Researcher: The target is a DNA-binding transcriptional regulator of the FadR family, from Actinomycetes, and the stretch shown may be only one of its domains. The binder is a 90-residue minibinder.
Target sequence: MNSVEKDVFSVDLGRVRDDSVSKLVDGVVHQLEMTIAVGLLAGGERLPTEAELAAKLQVSTVTLRQALTVLRDRGLIETRRGRGGGSYVRDFGTADRERADAQLRTTSAEKLRDLGDLVGALTGAATRLAALRALPEDVDRLEDLARNFAEATRADVRRRADSRFHIELGAAAQSSHLTTLIVQAQAQVAPLLWDTDALDPHDAIREHSLIVEAIRNRDPDAAHRHALEHCARETRVLVDRHLALAAT
Starting binder sequence: MSKKELIERLAKEAKEIVKSSKDNDDKFKGIQKLKREYYKRHPDDDDIVDILDTIFTFLYILLYFDNDDDNDFFFKILDFIVSILLFNDD

Predicted starting complex, target first:
């Protein structure tokens, strides 16, 4: 069973409730994990030295190394030795595709549909509210982000562009809580959709355009319908991929 | 303005917004206003726009994993992310 898989809402929101160094370190791990998962840190980025990072966070190098070990064990960073040595954000590659396929294979169809229902509820609500609340500048940003998604030619760039578009729906809805929940949902769903490199983006490109058009036209019912249809199609893609991987 | 100067100035302004905000809704609104101002200043530079996209998405992620009670956490994590972004100059 996928016992180490993280749920979208197995969440203590990453908050630090007292001055514990352990809680600050946990916050760093969660922040980096989410940032990498939604595709916002590029593979190959070199981290500052452990001493520099520890100084920045005001923790010991031993404590920081423990946090980096967690990230390394999760496959999010890697150590390189020799000239140019240090810690690096892991490059997108075959291991990332294999990880996404493994997650899809071992996550049940019922769990994938449940995740899809949640993504649809969040995206639908955000998109409807954006049609009512977005400023013209917000709609312009959504249109630009949809174009960036359409122009993406690599899986990691596509995942990042998809995540930026969906997070901006929350921002355009002017809802801090919907934006937070969409970030968490994107961290789970975007790698499964795009890292496998098995999904043709053309349907998503068209659906993003329909969503932006409905928002620009101030049509909350059309915006909501387009968002739900988009999320429902992507859920079917995930379930179909799971069934194909499980049969082999 | 250099990429480094842009990132550093943006981070400083975000911290000032967070310091002056009463709660997460005010932080969110202030960050949104800052975002709109910066995109307006830099409408046609694709490299700058990508930096802005990256930083404002980090701010949304950070704002929504943090809470109203601990600006020190927000500042330390933002400085950590900024140091990663600035470190890769070669």
């Amino acid at each position: 069973m996928n016992s180490v898989e993280k749920d979208v809402f197995s969440v203590d929101l990453g908050r630090v409730r007292d001055d514990s160094v352990s809680k600050l370190v946990d916050g760093v791990v969660h922040q980096l994990e989410m940032t990498i998962a939604v595709g916002l840190l590029a593979g190959g980025e070199r981290l500052p030295t452990e001493a520099e990072l520890a100084a920045k966070l005001q923790v010991s190098t031993v404590t920081l190394r423990q946090a980096l070990t967690v990230l390394r064990d999760r496959g999010l960073i890697e150590t390189r030795r020799g000239r140019g040595g240090g810690s690096y954000v892991r490059d997108f590659g075959t291991a990332d595709r294999e990880r996404a396929d493994a997650q899809l294979r071992t996550t049940s169809a019922e769990k994938l549909r449940d995740l899809g229902d949640l993504v649809g509820a969040l995206t639908g609500a955000a998109t409807r509210l954006a049609a009512l609340r977005a400023l013209p500048e917000d709609v312009d940003r959504l249109e630009d982000l949809a174009r960036n998604f359409a122009e993406a030619t690599r899986a990691d760039v596509r995942r990042r562009a998809d995540s930026r578009f969906h997070i901006e729906l929350g921002a355009a809805a002017q809802s801090s809580h919907l934006t937070t929940l969409i970030v968490q949902a994107q961290a789970q769903v975007a790698p499964l959709l795009w890292d496998t490199d098995a999904l043709d983006p053309h349907d998503a490109i068209r659906e993003h355009s329909l969503i932006v058009e409905a928002i620009r036209n101030r049509d909350p019912d059309a915006a909501h319908r387009h968002a739900l249809e988009h999320c429902a199609r992507e859920t079917r893609v995930l379930v179909d991929r799971h069934l194909a991987l499980a049969a082999t | 303005m250099s990429k480094k100067e842009l990132i550093e100035r943006l981070a400083k302004e975000a911290k000032e917004i967070v310091k002056s905000s009463k709660d997460n809704d005010d932080k969110f609104k202030g960050i949104q206003k800052l975002k709109r101002e910066y995109y307006k200043r830099h409408p046609d530079d694709d490299d700058i726009v990508d930096i802005l996209d990256t930083i404002f998405t980090f701010l949304y992620i950070l704002l929504y994993f943090d809470n109203d009670d601990d600006n020190d956490f927000f500042f330390k994590i933002l400085d950590f992310i900024v140091s990663i972004l600035l470190f890769n100059d070669d």
What does the site look like?

Modeller: It has two characters. One side is greasy: the target's Leu24, Val28, Leu32, Leu47, Leu53 and Leu57, which face the binder's helix 4. The other is charged and polar: the target's Arg141, Arg160, Arg164 and Glu168, with Gln174 to Ser176 nearby, facing binder helices 2 and 3. Structures and binding effects alike are computed here, and only experiments could confirm them.

Researcher: Trial 1 is Asn88Ala, at the end of the binder's helix 4. What does Asn88 do?

Modeller: It hydrogen-bonds to the target's Glu45 and to the backbone of Arg46, and lies against both. With the replacement, the binder is predicted to bind about as well as before, so the parent sequence stays. Ala88 keeps only a contact with Glu45. The lost hydrogen bonds probably add little at this edge.

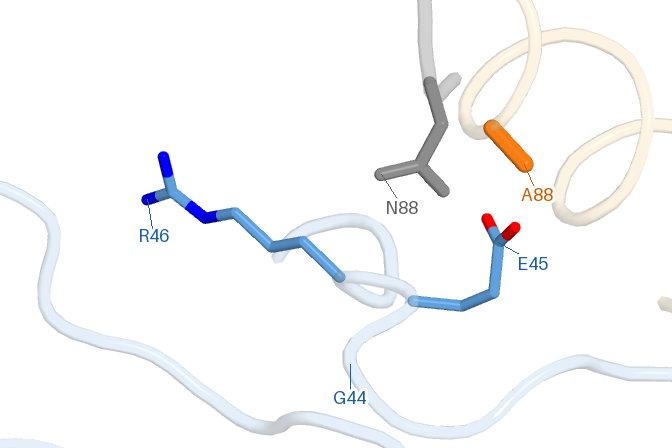
Asn88Ala near the target's Gly44, Glu45 and Arg46, with the old side chain gray, the new one orange and target residues blue. Here and below, any dashes link polar atoms that lie close in one sampled model; a bond that most other predictions lack is treated as absent in the text.

Researcher: Trial 2 is Phe87Gln, next door on helix 4.

Modeller: Phe87 rests against the target's Arg46, Leu47 and Pro48. The model sees no real difference in binding, and the parent sequence is kept. Gln87 makes only light contact with those three and Glu52. This aromatic ring seems dispensable, perhaps because it sits at the rim.

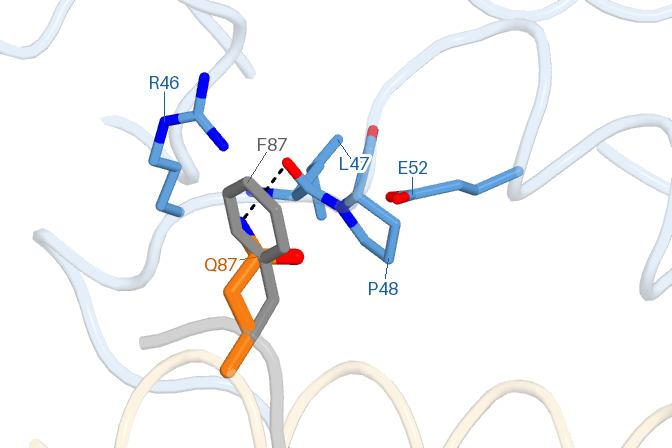
Phe87Gln beside the target's Arg46, Leu47, Pro48 and Glu52.

Researcher: Trial 3 is Asp66Asn, in the loop between helices 3 and 4.

Modeller: Asp66 has no lasting contact with the target, and neither does Asn66. Predicted binding is essentially unchanged, and the parent sequence stands. Elsewhere, the binder's Asp70 gains a salt bridge with the target's Lys23, without a visible benefit. Removing a charge that touches nothing would be expected to matter little.

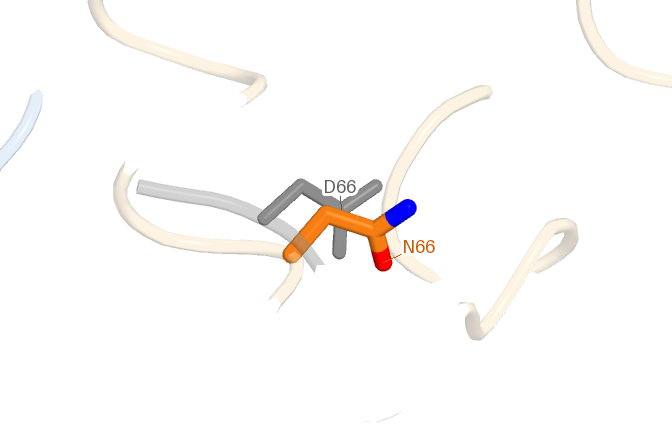
Asp66Asn in the binder's loop, with no target residue close enough to be drawn.

Researcher: Trial 4 is Phe73Leu, early in helix 4.

Modeller: Phe73 lies against the target's Leu24 and Gly27. The replacement is predicted to bind better, so it is carried forward into a new parent sequence. Leu73 still covers Leu24 and now reaches Lys23, while the binder's Ile77 picks up Gly27. A smaller greasy side chain may simply fit this spot better than a bulky ring.

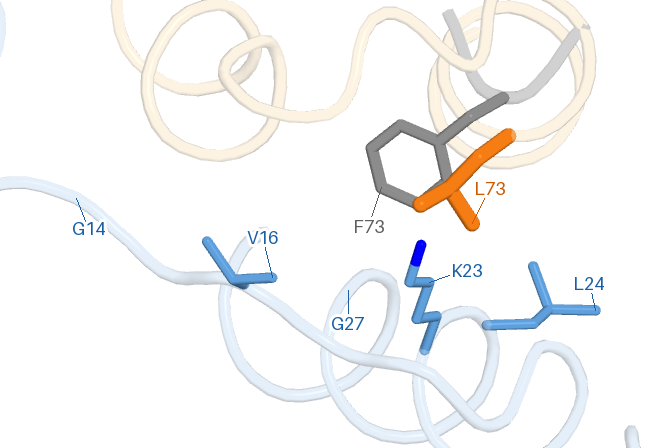
Phe73Leu with the target's Gly14, Val16, Lys23, Leu24 and Gly27.

Researcher: Trial 5 returns to that position with Leu73Gln.

Modeller: In the current parent sequence, Leu73 touches the target's Lys23 and Leu24. With glutamine there, the binder is predicted to bind more weakly, and leucine is retained. Gln73 still meets Leu24 but loses Lys23. A polar side chain is probably a poor partner for a leucine, even though a new salt bridge forms elsewhere, between the binder's Asp50 and the target's Arg160.

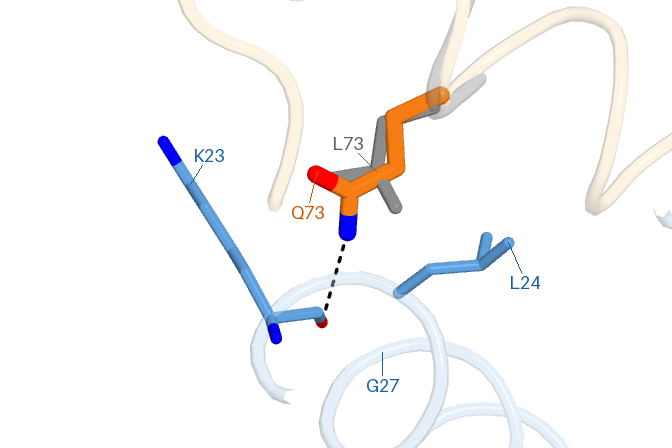
Leu73Gln with the target's Lys23, Leu24 and Gly27.

Researcher: Trial 6 is Ser83His, further along helix 4.

Modeller: Ser83 only grazes the target's Pro48, Leu53 and Lys56. The histidine version is less likely to bind, by the model, and is dropped. His83 sits firmly against Pro48, yet the binder's Asp53 loses its salt bridge with the target's Arg164. The larger side chain may disturb the fit, though that is only an inference.

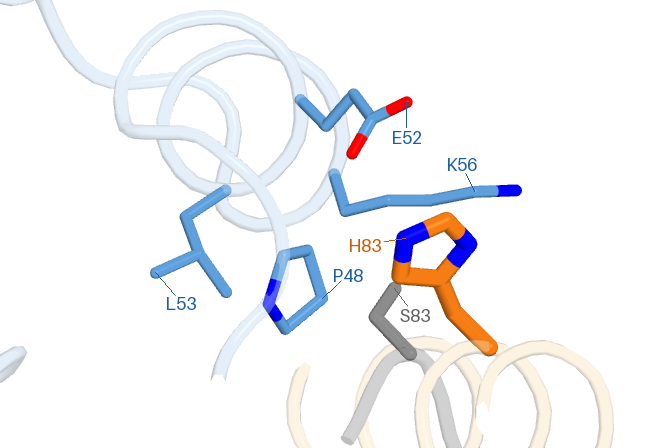
Ser83His with the target's Pro48, Glu52, Leu53 and Lys56.

Researcher: Trial 7 is Asn67Ser, back in the loop.

Modeller: Asn67 makes no stable contact with the target. Binding is predicted to stay level, and the parent sequence is unchanged. Ser67 is equally detached, which fits a swap of one small polar residue for another away from the interface.

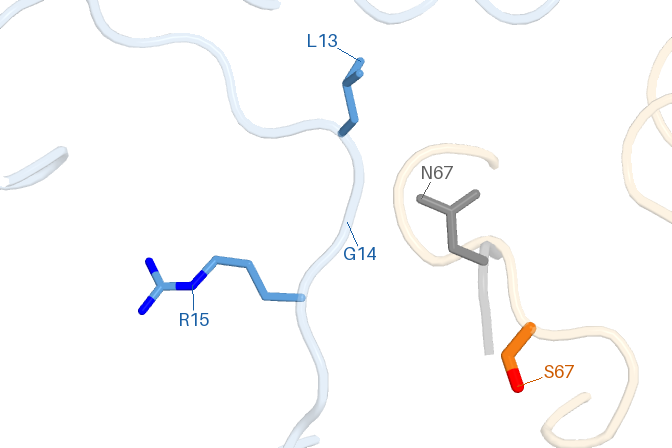
Asn67Ser, with the target's Leu13, Gly14 and Arg15 drawn nearby.

Researcher: Trial 8 is Tyr64Ser, near the end of helix 3.

Modeller: Tyr64 leans on the target's His30 and Gln184. Its replacement is predicted to bind more tightly, and Ser64 joins the parent sequence. The new side chain touches only Thr180, and the binder's Asp53 loses its salt bridge with the target's Arg164. The contacts therefore don't explain the gain; relief from a bulky ring is one possibility.

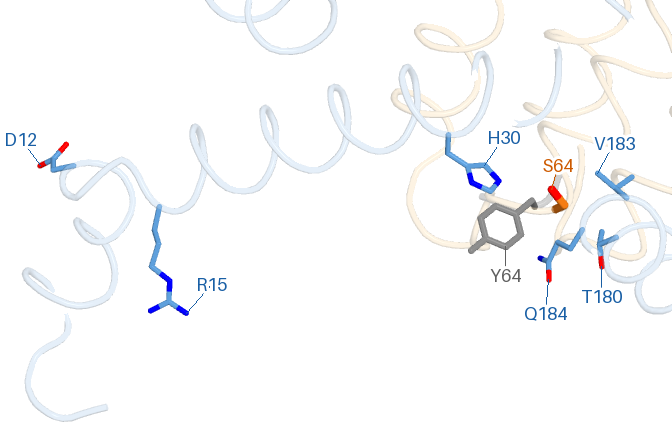
Tyr64Ser with the target's His30, Thr180, Val183 and Gln184 among the residues drawn.

Researcher: Trial 9 is Lys35His, in the middle of helix 2.

Modeller: Lys35 forms a salt bridge with the target's Glu168. With histidine, the binder is predicted to bind worse, so lysine stays. His35 gives up Glu168 and rests against Arg141 instead. Histidine is shorter than lysine and often uncharged, so it likely makes a weaker partner for an acid.

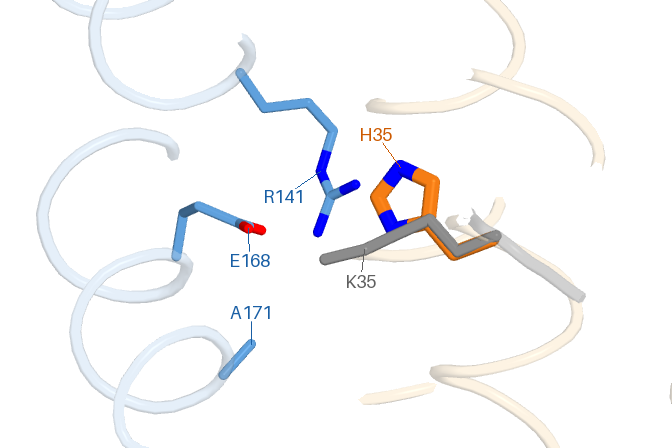
Lys35His with the target's Arg141, Glu168 and Ala171.

Researcher: Trial 10 pairs two replacements, Phe28Leu + Lys76Tyr, on helices 2 and 4.

Modeller: Phe28 lies against the target's Gln174, Ser175, Ser176 and Thr179, while Lys76 touches Leu24 and Val59. The pair is predicted to bind far worse, and neither change is kept. Leu28 loses Thr179, and Tyr76 loses Val59. Each side chain covers slightly less of the target, but this trial cannot say which replacement does the damage.

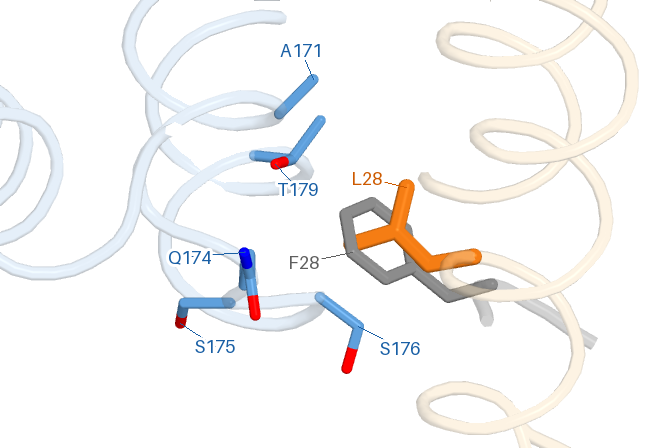
Phe28Leu with the target's Ala171, Gln174, Ser175, Ser176 and Thr179.

Researcher: Trial 11 is also a pair, Thr54Asp + Ser64Gly, both on helix 3.

Modeller: Thr54 hydrogen-bonds to the target's Arg164, and Ser64 touches Thr180. Together the replacements are predicted to bind better, and both enter the parent sequence. Asp54 forms a salt bridge with Arg160, and the binder's Asp53 regains its own with Arg164. Gly64 has only faint contact with Thr180 and Gln184. An acid facing arginines is a plausible source of the gain, but the two changes are not separated.

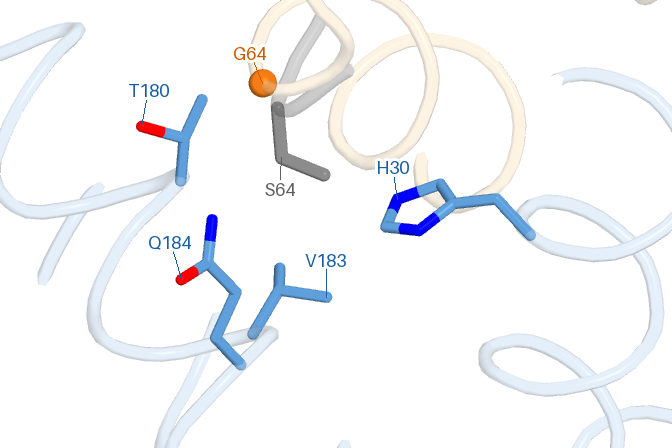
Ser64Gly with the target's His30, Thr180, Val183 and Gln184.

Researcher: Trial 12 is Thr57Val, one turn further along helix 3 from position 54.

Modeller: Thr57 rests against the target's Leu40. The valine version is predicted to bind more weakly, and threonine remains. Val57 turns to the target's Val38 and Ile167, so it is not short of greasy contact. However, the binder's Asp53 loses its salt bridge with Arg164, and that lost charge pairing may outweigh the gain.

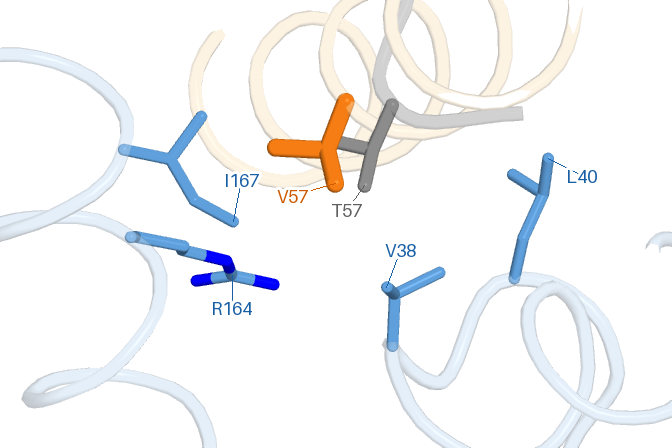
Thr57Val with the target's Val38, Leu40, Arg164 and Ile167.

Researcher: Trial 13 combines Asp25Val + Asp53Tyr, on helices 2 and 3.

Modeller: Asp25 just brushes the target's Ser176, whereas Asp53 holds salt bridges with Arg141 and Arg164. The double replacement is much less likely to bind, by the model, and the parent sequence is retained. Val25 touches nothing lasting. Tyr53 lies against Arg141, Leu145 and Arg164, but a neutral side chain cannot replace the salt bridges. That loss is the likelier cause, though the pair leaves it unproven.

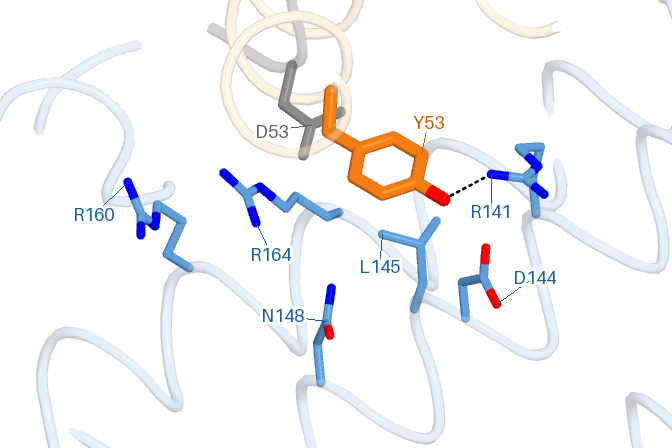
Asp53Tyr with the target's Arg141, Leu145, Arg160 and Arg164 among the residues drawn.

Researcher: Trial 14 is Lys35Pro, at the helix 2 position seen in trial 9.

Modeller: Lys35 still has its salt bridge with the target's Glu168. Proline there is predicted to bind far worse, and it is rejected. The model no longer places the binder with any certainty, so there are no new contacts to read. Proline carries no charge and tends to break helices, and either could contribute.

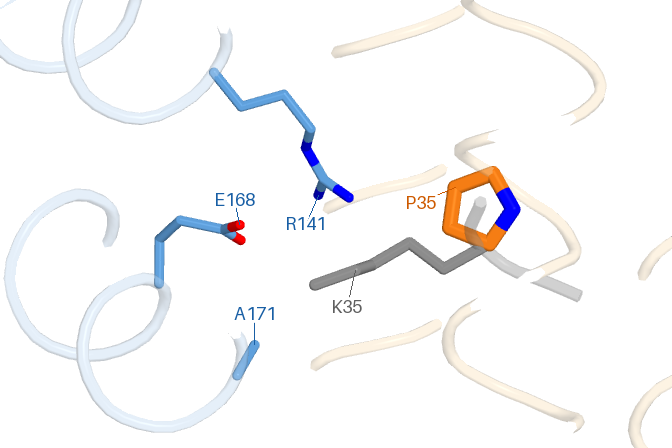
Lys35Pro with the target's Arg141, Glu168 and Ala171.

Researcher: Trial 15 is Asn67Pro + Phe87Lys, one in the loop and one near the end of helix 4.

Modeller: Asn67 has a passing contact with the target's Lys23, and Phe87 covers Arg46, Leu47 and Pro48. The pair is predicted to bind about equally well, so the parent sequence does not change. Pro67 touches nothing lasting. Lys87 gains a salt bridge with Glu52 but sits close to Arg46, a like charge. Those two effects may roughly cancel.

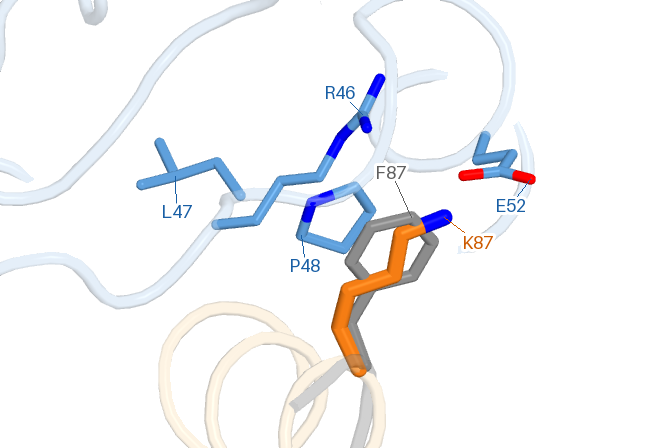
Phe87Lys with the target's Arg46, Leu47, Pro48 and Glu52.

Researcher: Trial 16 is Ser83Tyr + Asn88Ala, both on helix 4.

Modeller: Ser83 grazes the target's Pro48 and Leu53; Asn88 touches Glu45 and Arg46 and hydrogen-bonds to the backbone of Arg46. The pair is predicted to bind worse and is set aside. Tyr83 meets Pro48, Leu53 and Lys56, while Ala88 keeps just Glu45. More contact at position 83 evidently doesn't guarantee better predicted binding, but the pair alone cannot assign the blame.

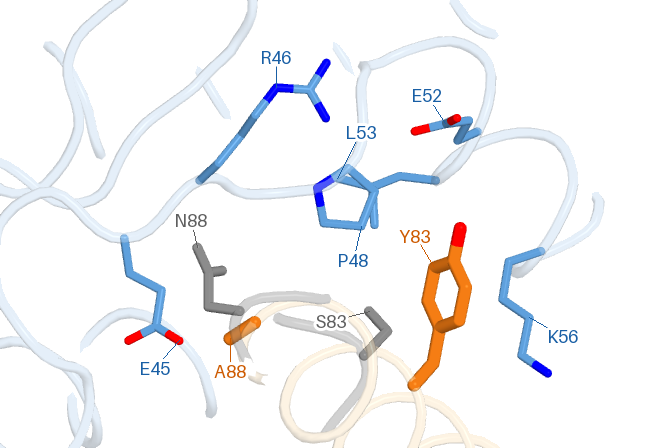
Ser83Tyr + Asn88Ala with the target's Glu45, Arg46, Pro48, Glu52, Leu53 and Lys56.

Researcher: Trial 17 is Ser83Tyr by itself.

Modeller: The starting point is the same light touch on the target's Pro48 and Leu53. Alone, too, this replacement is less likely to bind, by the model, and serine stays. Tyr83 lies against Pro48, Glu52, Leu53 and Lys56, yet the binder's Asp50 loses its backbone hydrogen bond to Arg160. Tyrosine is therefore enough to cause a loss without Asn88Ala, perhaps because of its bulk.

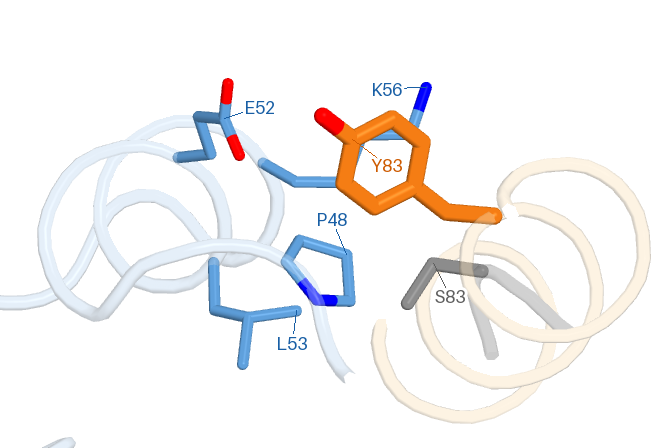
Ser83Tyr with the target's Pro48, Glu52, Leu53 and Lys56.

Researcher: Trial 18 is Phe28Ile, on helix 2.

Modeller: Phe28 covers the target's Gln174, Ser175, Ser176 and Thr179. Isoleucine in its place is predicted to bind much more weakly, and phenylalanine is kept. Ile28 holds on to Ser176 alone. The smaller, non-aromatic side chain probably cannot cover the same surface.

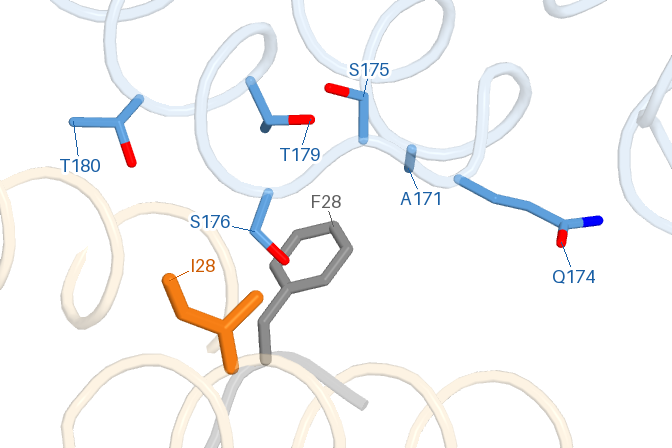
Phe28Ile with the target's Ala171, Gln174, Ser175, Ser176 and Thr179 among the residues drawn.

Researcher: Which sequence is the best overall?

Modeller: The parent sequence set in trial 11. It differs from the start by Phe73Leu, Thr54Asp and Tyr64Gly, the last reached by way of serine, and it is predicted to bind far better than the start.
Final binder sequence: MSKKELIERLAKEAKEIVKSSKDNDDKFKGIQKLKREYYKRHPDDDDIVDILDDIFTFLYILLGFDNDDDNDLFFKILDFIVSILLFNDD

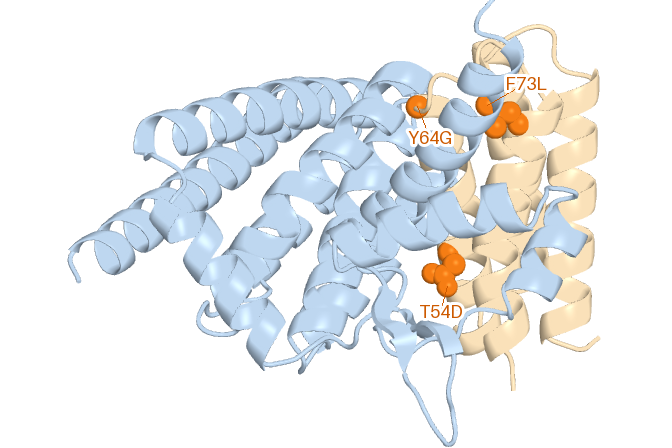
The whole final complex, with the target pale blue, the binder pale orange and the side chains that differ from the start as orange spheres.

Researcher: So what does this target want from a binder?

Modeller: The predictions favor matching its two characters. On helix 2, they favor phenylalanine at 28, over the target's Gln174 to Thr179: isoleucine alone is costly, and leucine fails too, though only alongside Lys76Tyr. They favor lysine at 35, paired with Glu168, over histidine or proline.

On helix 3, acids suit the target's arginines. Asp53 pairs with Arg141 and Arg164, and Asp54 with Arg160, but both lessons rest on paired replacements. Threonine is preferred to valine at 57. Position 64 favors a small residue: serine improves on tyrosine, while glycine's own share is unresolved.

On helix 4, position 73 wants a greasy side chain of moderate size: leucine does better than phenylalanine or glutamine. Phe80, never varied, covers the target's Val28, Leu32, Leu53 and Leu57, so it looks worth keeping. Position 83 should stay small, since both histidine and tyrosine are predicted to hurt.

The loop at 66 and 67 and the helix end at 87 and 88 tolerate change in the versions tried, so they offer little to gain. What to avoid is bulk at 64 or 83, a polar side chain at 73, and the loss of charges that face opposite charges on the target.